Client: My target is the PRC barrel domain of ribosome maturation factor RimM from Synechococcus sp.: DGEFHVRDLQGLSVRLDTESDPIGVVVDLHHGGNDLLEIELKADGRRCLVPFVDAIVPQVELEEGWLLITPPKGL

The starting nanobody is: EVQLVESGGGLVQPGGSLRLSCAASGFEGFNVLGIGWVRRAPGKGEELVAYLPTWDGGTWYADSVKGRFTISADISKNTAYLQMNSLRVEDTAVYYCARYGIDDERREFGSYWGQGTLVTVSS

Predicted structure:
């Protein structure tokens, strides 16, 4: 259906646009009222939490091995 | 410069309540995706307690605090809060507020944490 298992998401490269190199990798998915992606950053190994919703993560490419994060404007 | 300052910690008896505050400044160039409260109990690792997205989305709470803790924010004051009710001894920890997001200029993901505020729940 439309759900993702954490095993499908772990290891995916994380991109902020399709032209730049990935900035991190998905390491976990926290289920709850909203799902939260946990991302490990390449630059320093820090962990970041990102809501796993279409507005923030509009594109997930399992076969190609990456997902796109596009944050909302003007926060 | 980015700054997060927690306050509101202290000593409280089991069953009591505390309200933690987290004042933020310097985030103008940082697209904040969410605000979290993380705690670190003595001898234990980090536990995400609550998460509040900065747009239209649902809050998230750890099972250990559901029904007792509430995260909220006042955007006009750039301040986040954690209301903690029905406190238990196992809630004793240093509580950190965190902001998660993307640095617009560097196009990098990041997380920023405050210095923490101690909550002690004891008779």
């Amino acid at each position: 259906d439309g759900e993702f298992h954490v095993r499908d998401l772990q290891g995916l490269s994380v991109r902020l646009d399709t032209e730049s190199d990935p900035i991190g990798v998905v390491v976990d998915l926290h289920h709850g009222g909203n799902d939260l992606l946990e991302i490990e950053l390449k630059a320093d190994g820090r962990r970041c939490l990102v809501p796993f919703v279409d507005a923030i993560v509009p594109q997930v490419e399992l076969e190609e091995g990456w997902l796109l994060i596009t944050p909302p404007k003007g926060l | 410069e980015v700054q997060l300052v927690e306050s509101g910690g202290g000593l409280v008896q089991p069953g009591g309540s505390l309200r933690l505050s987290c004042a933020a400044s310097g985030f103008e160039g940082f697209n904040v995706l969410g605000i979290g409260w993380v705690r670190r109990a003595p001898g234990k690792g980090e536990e995400l307690v609550a998460y509040l997205p900065t747009w239209d989305g649902g809050t998230w709470y750890a099972d250990s605090v559901k029904g007792r803790f509430t995260i909220s924010a006042d955007i006009s004051k750039n301040t986040a809060y954690l209301q903690m009710n029905s406190l238990r001894v196992e809630d004793t920890a240093v509580y950190y507020c965190a902001r998660y997001g993307i640095d617009d200029e560097r196009r990098e993901f990041g997380s920023y944490w405050g210095q923490g505020t101690l909550v002690t729940v004891s008779s």

How does it sit on the target?

Consultant: It has no reliably predicted placement, so its contacts are unknown. All structures and binding effects discussed here are computed, not measured. Numbering runs sequentially along each chain rather than following an antibody scheme, and "the parent" means the best design so far.

Client: What about isoleucine in place of Tyr51 in the binder's CDR2, with methionine in place of Tyr100 in CDR3?

Consultant: That mutant comes out behind in the prediction. It also lacks a dependable pose, so contacts offer no explanation.

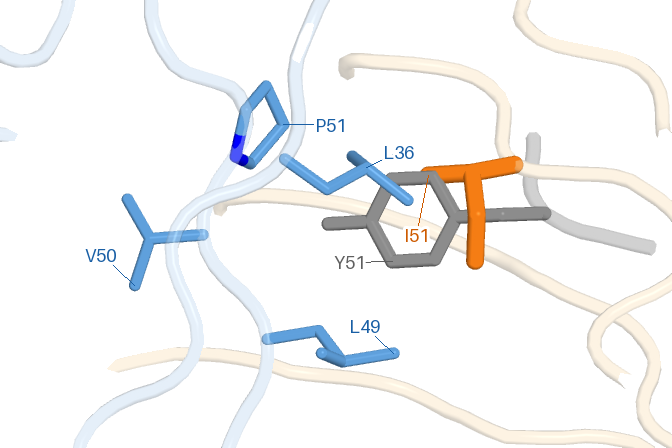
Isoleucine in place of Tyr51, with the old side chain gray, the new one orange, and target Leu36, Leu49, Val50 and Pro51 blue. Dashes in these pictures mark polar contacts in a single prediction; the text counts only contacts that most of the models share.

Client: And tryptophan in place of Tyr51, with isoleucine in place of Arg107 and threonine in place of Ser111 in CDR3?

Consultant: It is inferior by the score. Its placement is uncertain, and no single substitution can be blamed.

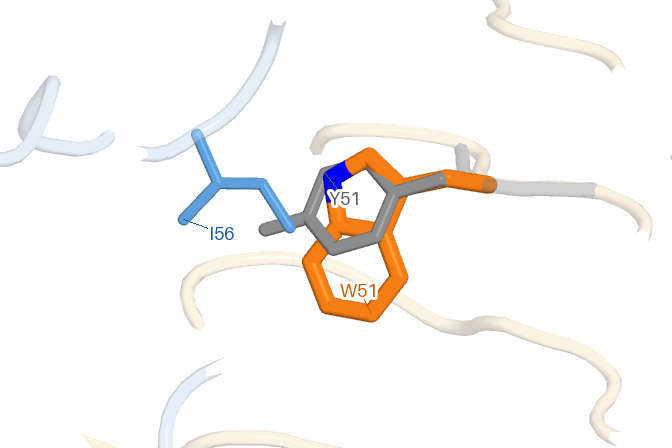
Tryptophan in place of Tyr51, with target Ile56 and the old binder overlaid on the new pose.

Client: What does isoleucine in place of Arg107 do alone?

Consultant: It is predicted to be tolerated, without gain or a settled pose, so the parent stays. This suggests that the previous loss involves the other substitutions.

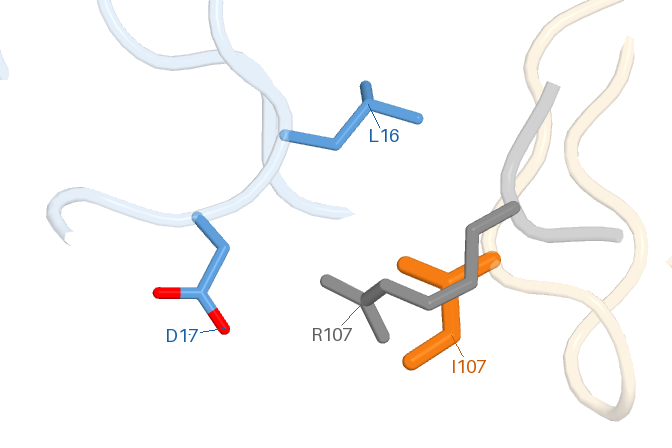
Isoleucine in place of Arg107, with target Leu16 and Asp17.

Client: How about arginine in place of Tyr100?

Consultant: Trading the aromatic ring for a flexible, charged chain is predicted to be damaging. There is no trustworthy pose to show why.

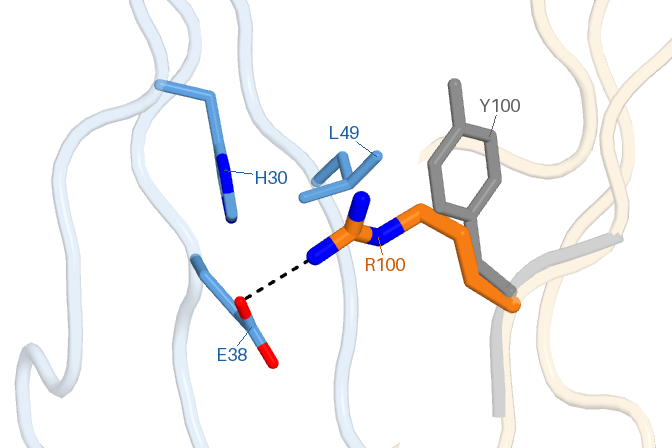
Arginine in place of Tyr100, with target His30, Glu38 and Leu49 and the old binder overlaid on the new pose.

Client: And tyrosine in place of Val32 in CDR1, with tryptophan in place of Gly110 in CDR3?

Consultant: The pair comes out behind, leaving the starting design as parent. Both add bulk, but the placement is too uncertain to diagnose crowding.

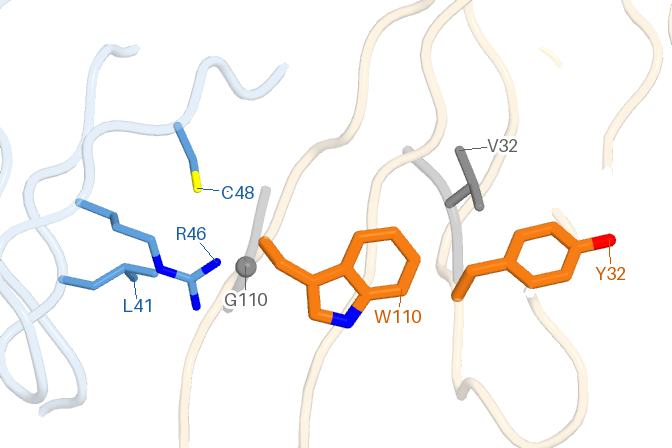
Tryptophan in place of Gly110 and tyrosine in place of Val32, with target Leu41, Arg46 and Cys48.

Client: What about leucine in place of each of Pro53 in CDR2 and Asp104 and Phe109 in CDR3?

Consultant: The modelled interface improves greatly, and this mutant becomes the parent, now with a well-defined pose. Leu109 nestles among target Leu16, Ile23, Ile39, Leu41, Val50 and Ile69, a hydrophobic patch that plausibly suits a branched aliphatic chain. Leu53 rests against target Asn34 and Pro51, while Leu104 finds no consistent partner. Since they arrive together, none earns the credit alone.

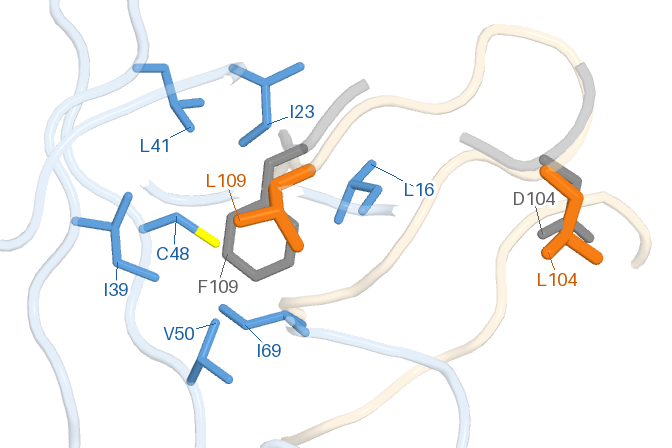
Leucine in place of Phe109 and of Asp104, with target Leu16, Ile23, Ile39, Leu41, Cys48, Val50 and Ile69.

Client: What of aspartate in place of Asn31 in CDR1, with lysine in place of Tyr51?

Consultant: In the parent, Asn31 meets target Pro71. Tyr51 lies against target Leu36, Leu49 and Pro51 and hydrogen-bonds to the Leu49 backbone. The mutant is far inferior by the score and loses its defined pose. Placing charges against nonpolar surfaces is a likely cause.

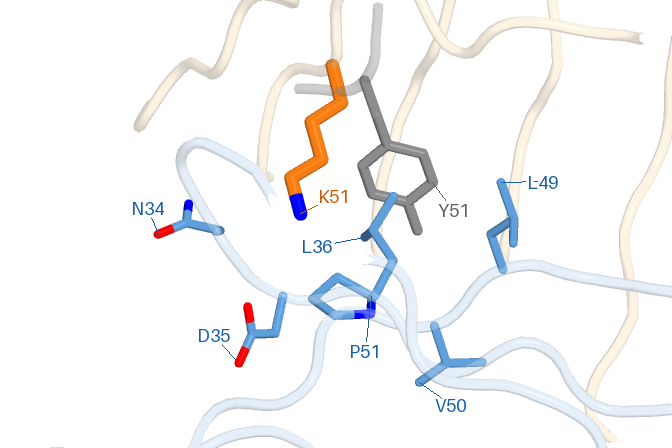
Lysine in place of Tyr51, with target Asn34, Asp35, Leu36, Leu49, Val50 and Pro51.

Client: And isoleucine in place of Asn31, at that contact with target Pro71?

Consultant: This is predicted to be advantageous and is carried forward. Ile31 keeps Pro71 and also reaches target Leu75, so a hydrophobic side chain probably matches this surface better than an amide.

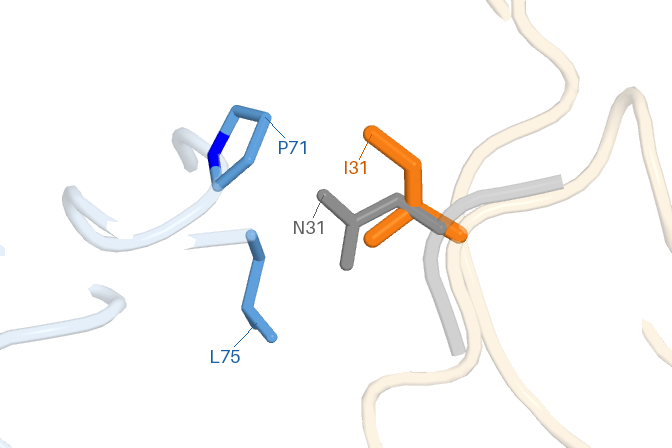
Isoleucine in place of Asn31, with target Pro71 and Leu75.

Client: How about tryptophan in place of Tyr100, with tyrosine in place of Ser111?

Consultant: Tyr100 rests on target Cys48 and Leu49, and Ser111 grazes target Arg46 and Arg47. The mutant falls far behind in the prediction, with no reliable placement. Two larger side chains may crowd this target strand.

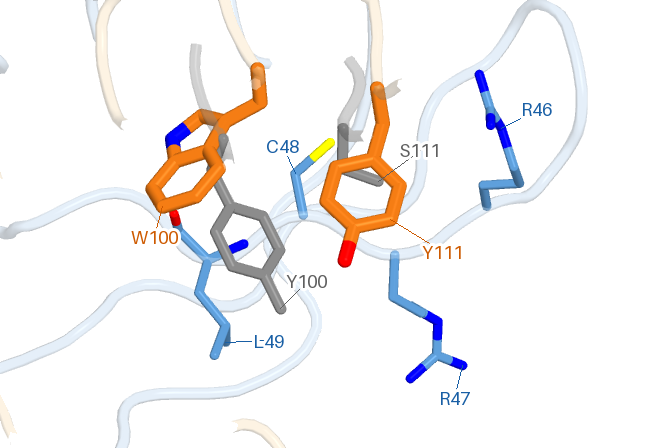
Tryptophan in place of Tyr100 and tyrosine in place of Ser111, with target Arg46, Arg47, Cys48 and Leu49.

Client: What about just isoleucine in place of Tyr100, against that same strand?

Consultant: It is predicted to be severely damaging, and the pose becomes uncertain. Hydrophobicity alone seems insufficient here; tyrosine's particular shape may matter.

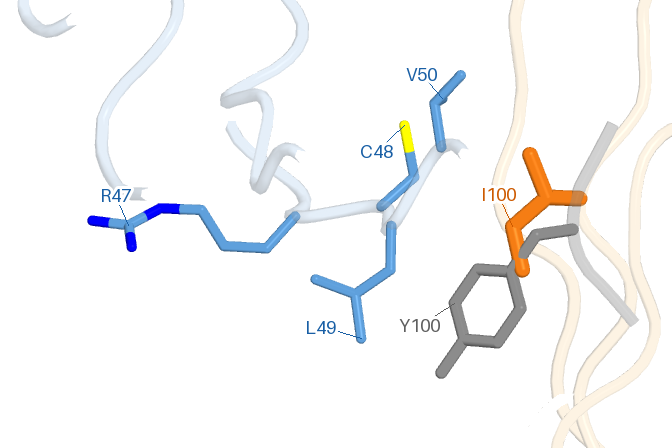
Isoleucine in place of Tyr100, with target Arg47, Cys48, Leu49 and Val50.

Client: In CDR2, what of threonine in place of Gly58 and glutamine in place of Thr59?

Consultant: Gly58 brushes target Asn34, to which Thr59 hydrogen-bonds through its backbone, including a backbone-to-backbone link. The modelled interface deteriorates sharply. Thr58 still brushes Asn34, but Gln59 only skims target Gly33, and binder Tyr61 loses its backbone bond to target Gly32. The substitutions probably disturb the shape that lets the two backbones pair.

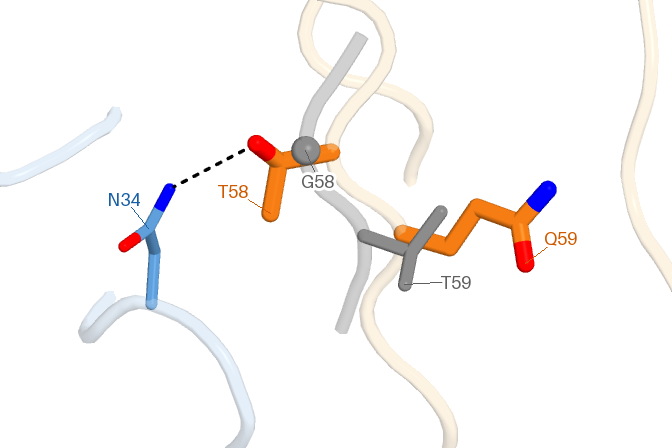
Glutamine in place of Thr59 and threonine in place of Gly58, with target Asn34.

Client: In CDR3, how about phenylalanine in place of Ile102, tyrosine in place of Glu108 and tryptophan in place of Ser111?

Consultant: Ile102 leans on target Pro71, Glu108 lightly meets target Leu16 and Ala43, and Ser111 grazes target Arg46 and Arg47. By the score, this mutant is far inferior. No dependable pose remains, perhaps because the loop cannot accommodate so much aromatic bulk.

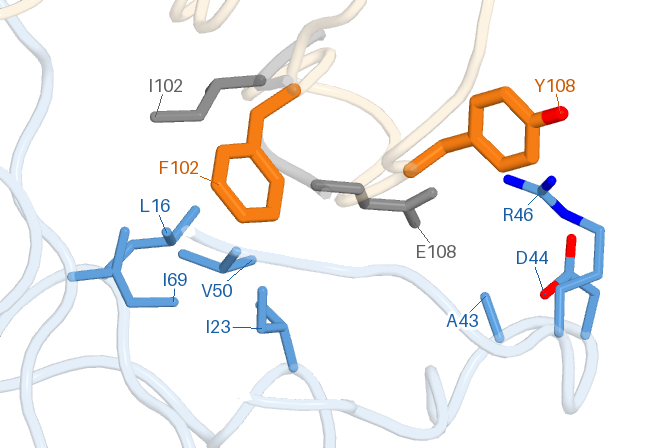
Phenylalanine in place of Ile102 and tyrosine in place of Glu108, with target residues including Leu16, Ile23, Ala43 and Arg46.

Client: And aspartate in place of Gly58, with tryptophan in place of Tyr100?

Consultant: Gly58 borders target Asn34, and Tyr100 sits on target Cys48 and Leu49. The pair comes out far behind. Both new residues keep those contacts, yet binder Thr59 loses its backbone pairing with Asn34, and binder Trp60 leaves target His31 and Gly32. Replacing the glycine may distort CDR2, though the tryptophan could also contribute.

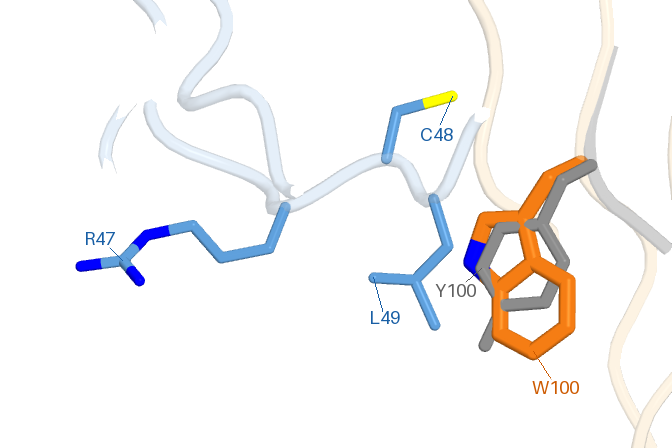
Tryptophan in place of Tyr100, with target Arg47, Cys48 and Leu49.

Client: What does asparagine in place of Arg107 do?

Consultant: Arg107 makes only glancing contact with target Leu16 and Ile23. The prediction is essentially unchanged, and the parent stays. Asn107 touches them just as lightly, suggesting a peripheral position.

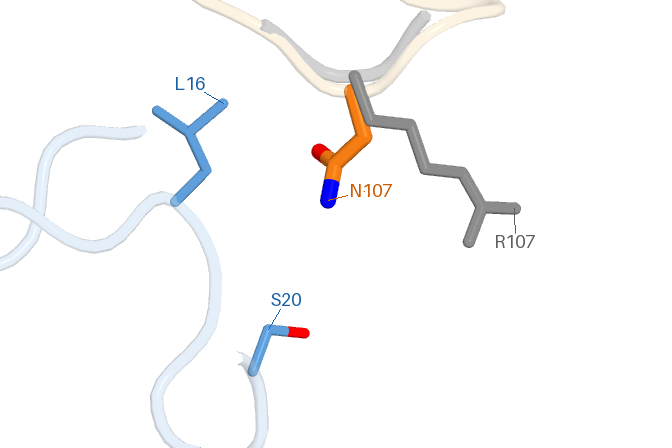
Asparagine in place of Arg107, with target Leu16 and Ser20.

Client: And phenylalanine in place of Trp55 in CDR2?

Consultant: Binder Trp55 covers target Ala55, Pro72 and Leu75. The substitution is predicted to be tolerated, but brings no gain and is not kept. Phe55 retains Ala55 and Pro72 while giving up Leu75, so the larger ring appears dispensable.

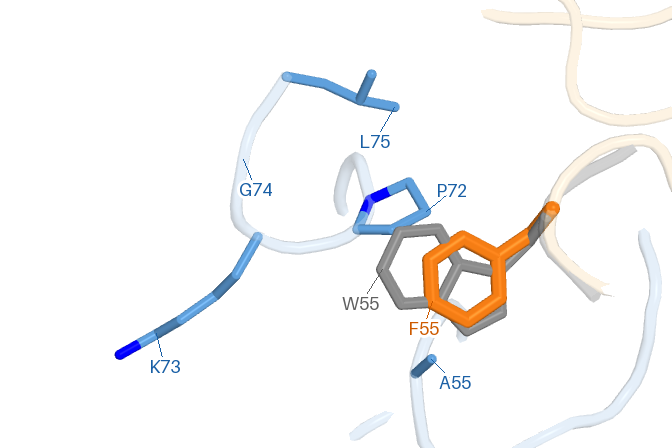
Phenylalanine in place of Trp55, with target Ala55, Pro72, Lys73, Gly74 and Leu75.

Client: What about leucine in place of Trp55, with aspartate in place of Glu108?

Consultant: Trp55 has those same partners, and Glu108 skims target Leu16 and Ala43. This mutant comes out ahead and becomes the parent. Leu55 contacts only target Pro72, while Asp108 lightly meets target Leu16, Ile23, Leu41 and Ala43. These contacts do not clearly explain the gain, though smaller side chains may let the loops settle better.

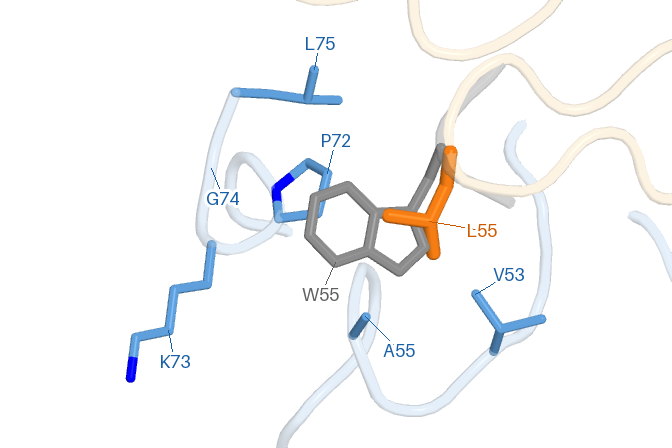
Leucine in place of Trp55, with target residues including Val53, Ala55, Pro72 and Leu75.

Client: How about asparagine in place of Leu53, with glutamate back in place of Asp108?

Consultant: Leu53 lies against target Asn34 and Pro51, and Asp108 has the light contacts just described. The modelled interface deteriorates. Asn53 keeps only Pro51, and Glu108 skims only Leu16 and Ala43. Binder Thr59 loses a hydrogen bond to Asn34, and binder Ser111 loses one that the parent makes to target Arg46, although binder Ile31 regains target Leu75. Either substitution might shift the loops enough to break those bonds.

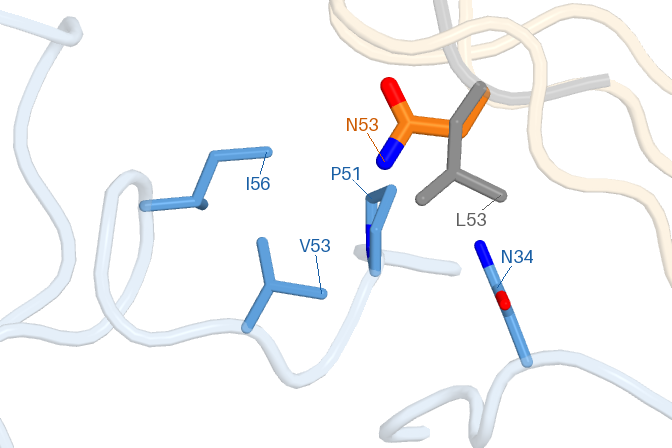
Asparagine in place of Leu53, with target Asn34, Pro51, Val53 and Ile56.

Client: And phenylalanine in place of Leu55, tryptophan in place of Tyr100 and leucine in place of Asp108?

Consultant: Leu55 meets target Pro72, Tyr100 meets target Cys48 and Leu49, and Asp108 borders the hydrophobic patch. The combination is predicted to be strongly damaging. Phe55 adds target Ala55, Trp100 keeps tyrosine's partners, and Leu108 merely grazes target Leu16 and Ile23, while Ser111 loses its bond to target Arg46. Every mutant carrying Trp100 falls far behind, which casts suspicion on it, but none isolates it.

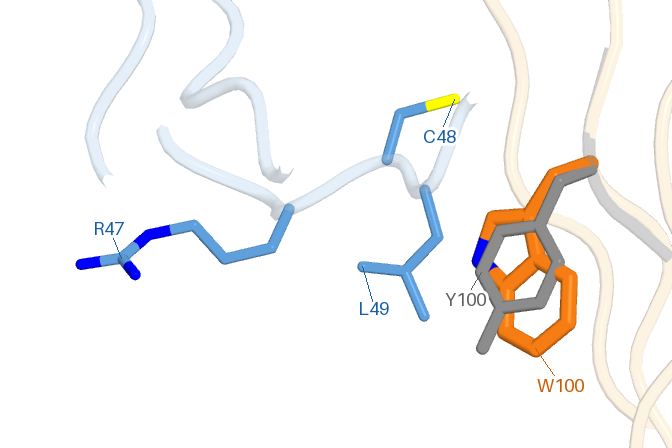
Tryptophan in place of Tyr100, with target Arg47, Cys48 and Leu49.

Client: What about arginine in place of Tyr51?

Consultant: Tyr51 still lies against target Leu36, Leu49 and Pro51, bonding to the Leu49 backbone. The mutant is far inferior by the score and has no reliable pose. Tyrosine probably supplies both a ring of suitable size and a well-placed hydroxyl, a combination that none of its replacements offers.

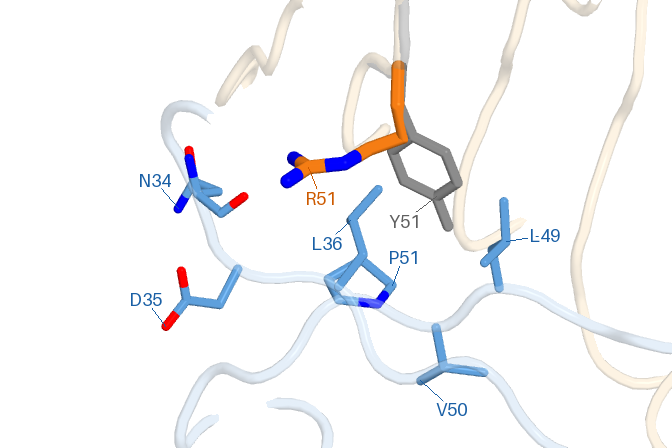
Arginine in place of Tyr51, overlaid on the parent's pose, with target residues including Leu36, Leu49 and Pro51.

Client: Which design is best overall?

Consultant: The one with isoleucine in place of Asn31, aspartate in place of Glu108, and leucine in place of Pro53, Trp55, Asp104 and Phe109. It comes out far ahead of the start, with a confidently modelled interface. Its sequence is: EVQLVESGGGLVQPGGSLRLSCAASGFEGFIVLGIGWVRRAPGKGEELVAYLLTLDGGTWYADSVKGRFTISADISKNTAYLQMNSLRVEDTAVYYCARYGIDLERRDLGSYWGQGTLVTVSS

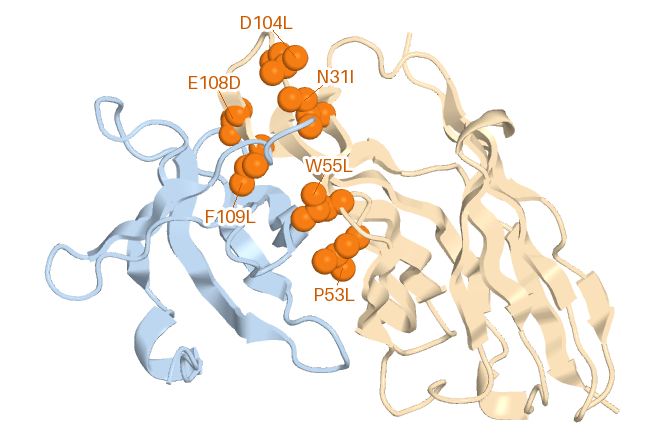
The final complex, with the target pale blue, the binder pale orange, and side chains that differ from the start as orange spheres.

Client: So what does this target want from a binder?

Consultant: The predictions favor medium-sized aliphatic side chains against its nonpolar surfaces. Binder Leu109 occupies the patch around target Ile23, Ile39 and Val50. Binder Ile31 and Ile102 meet target Pro71, Leu33 and Leu55 meet target Pro72, and Leu53 meets target Pro51.

They also favor tyrosine at binder positions 51 and 100, against the strand carrying target Leu49. Keeping binder Gly58 through Tyr61 appears to preserve backbone hydrogen bonds to the target loop from His31 to Asn34. The small binder Ser111 bonds to target Arg46, and Asp108 is favored in combination with Leu55, whereas binder position 107 seems permissive.

The predictions argue against charge at binder positions 51 and 100, or indeed any replacement tried for those tyrosines, against extra aromatic bulk in CDR3, and against substitutions that disturb the backbone pairing around CDR2.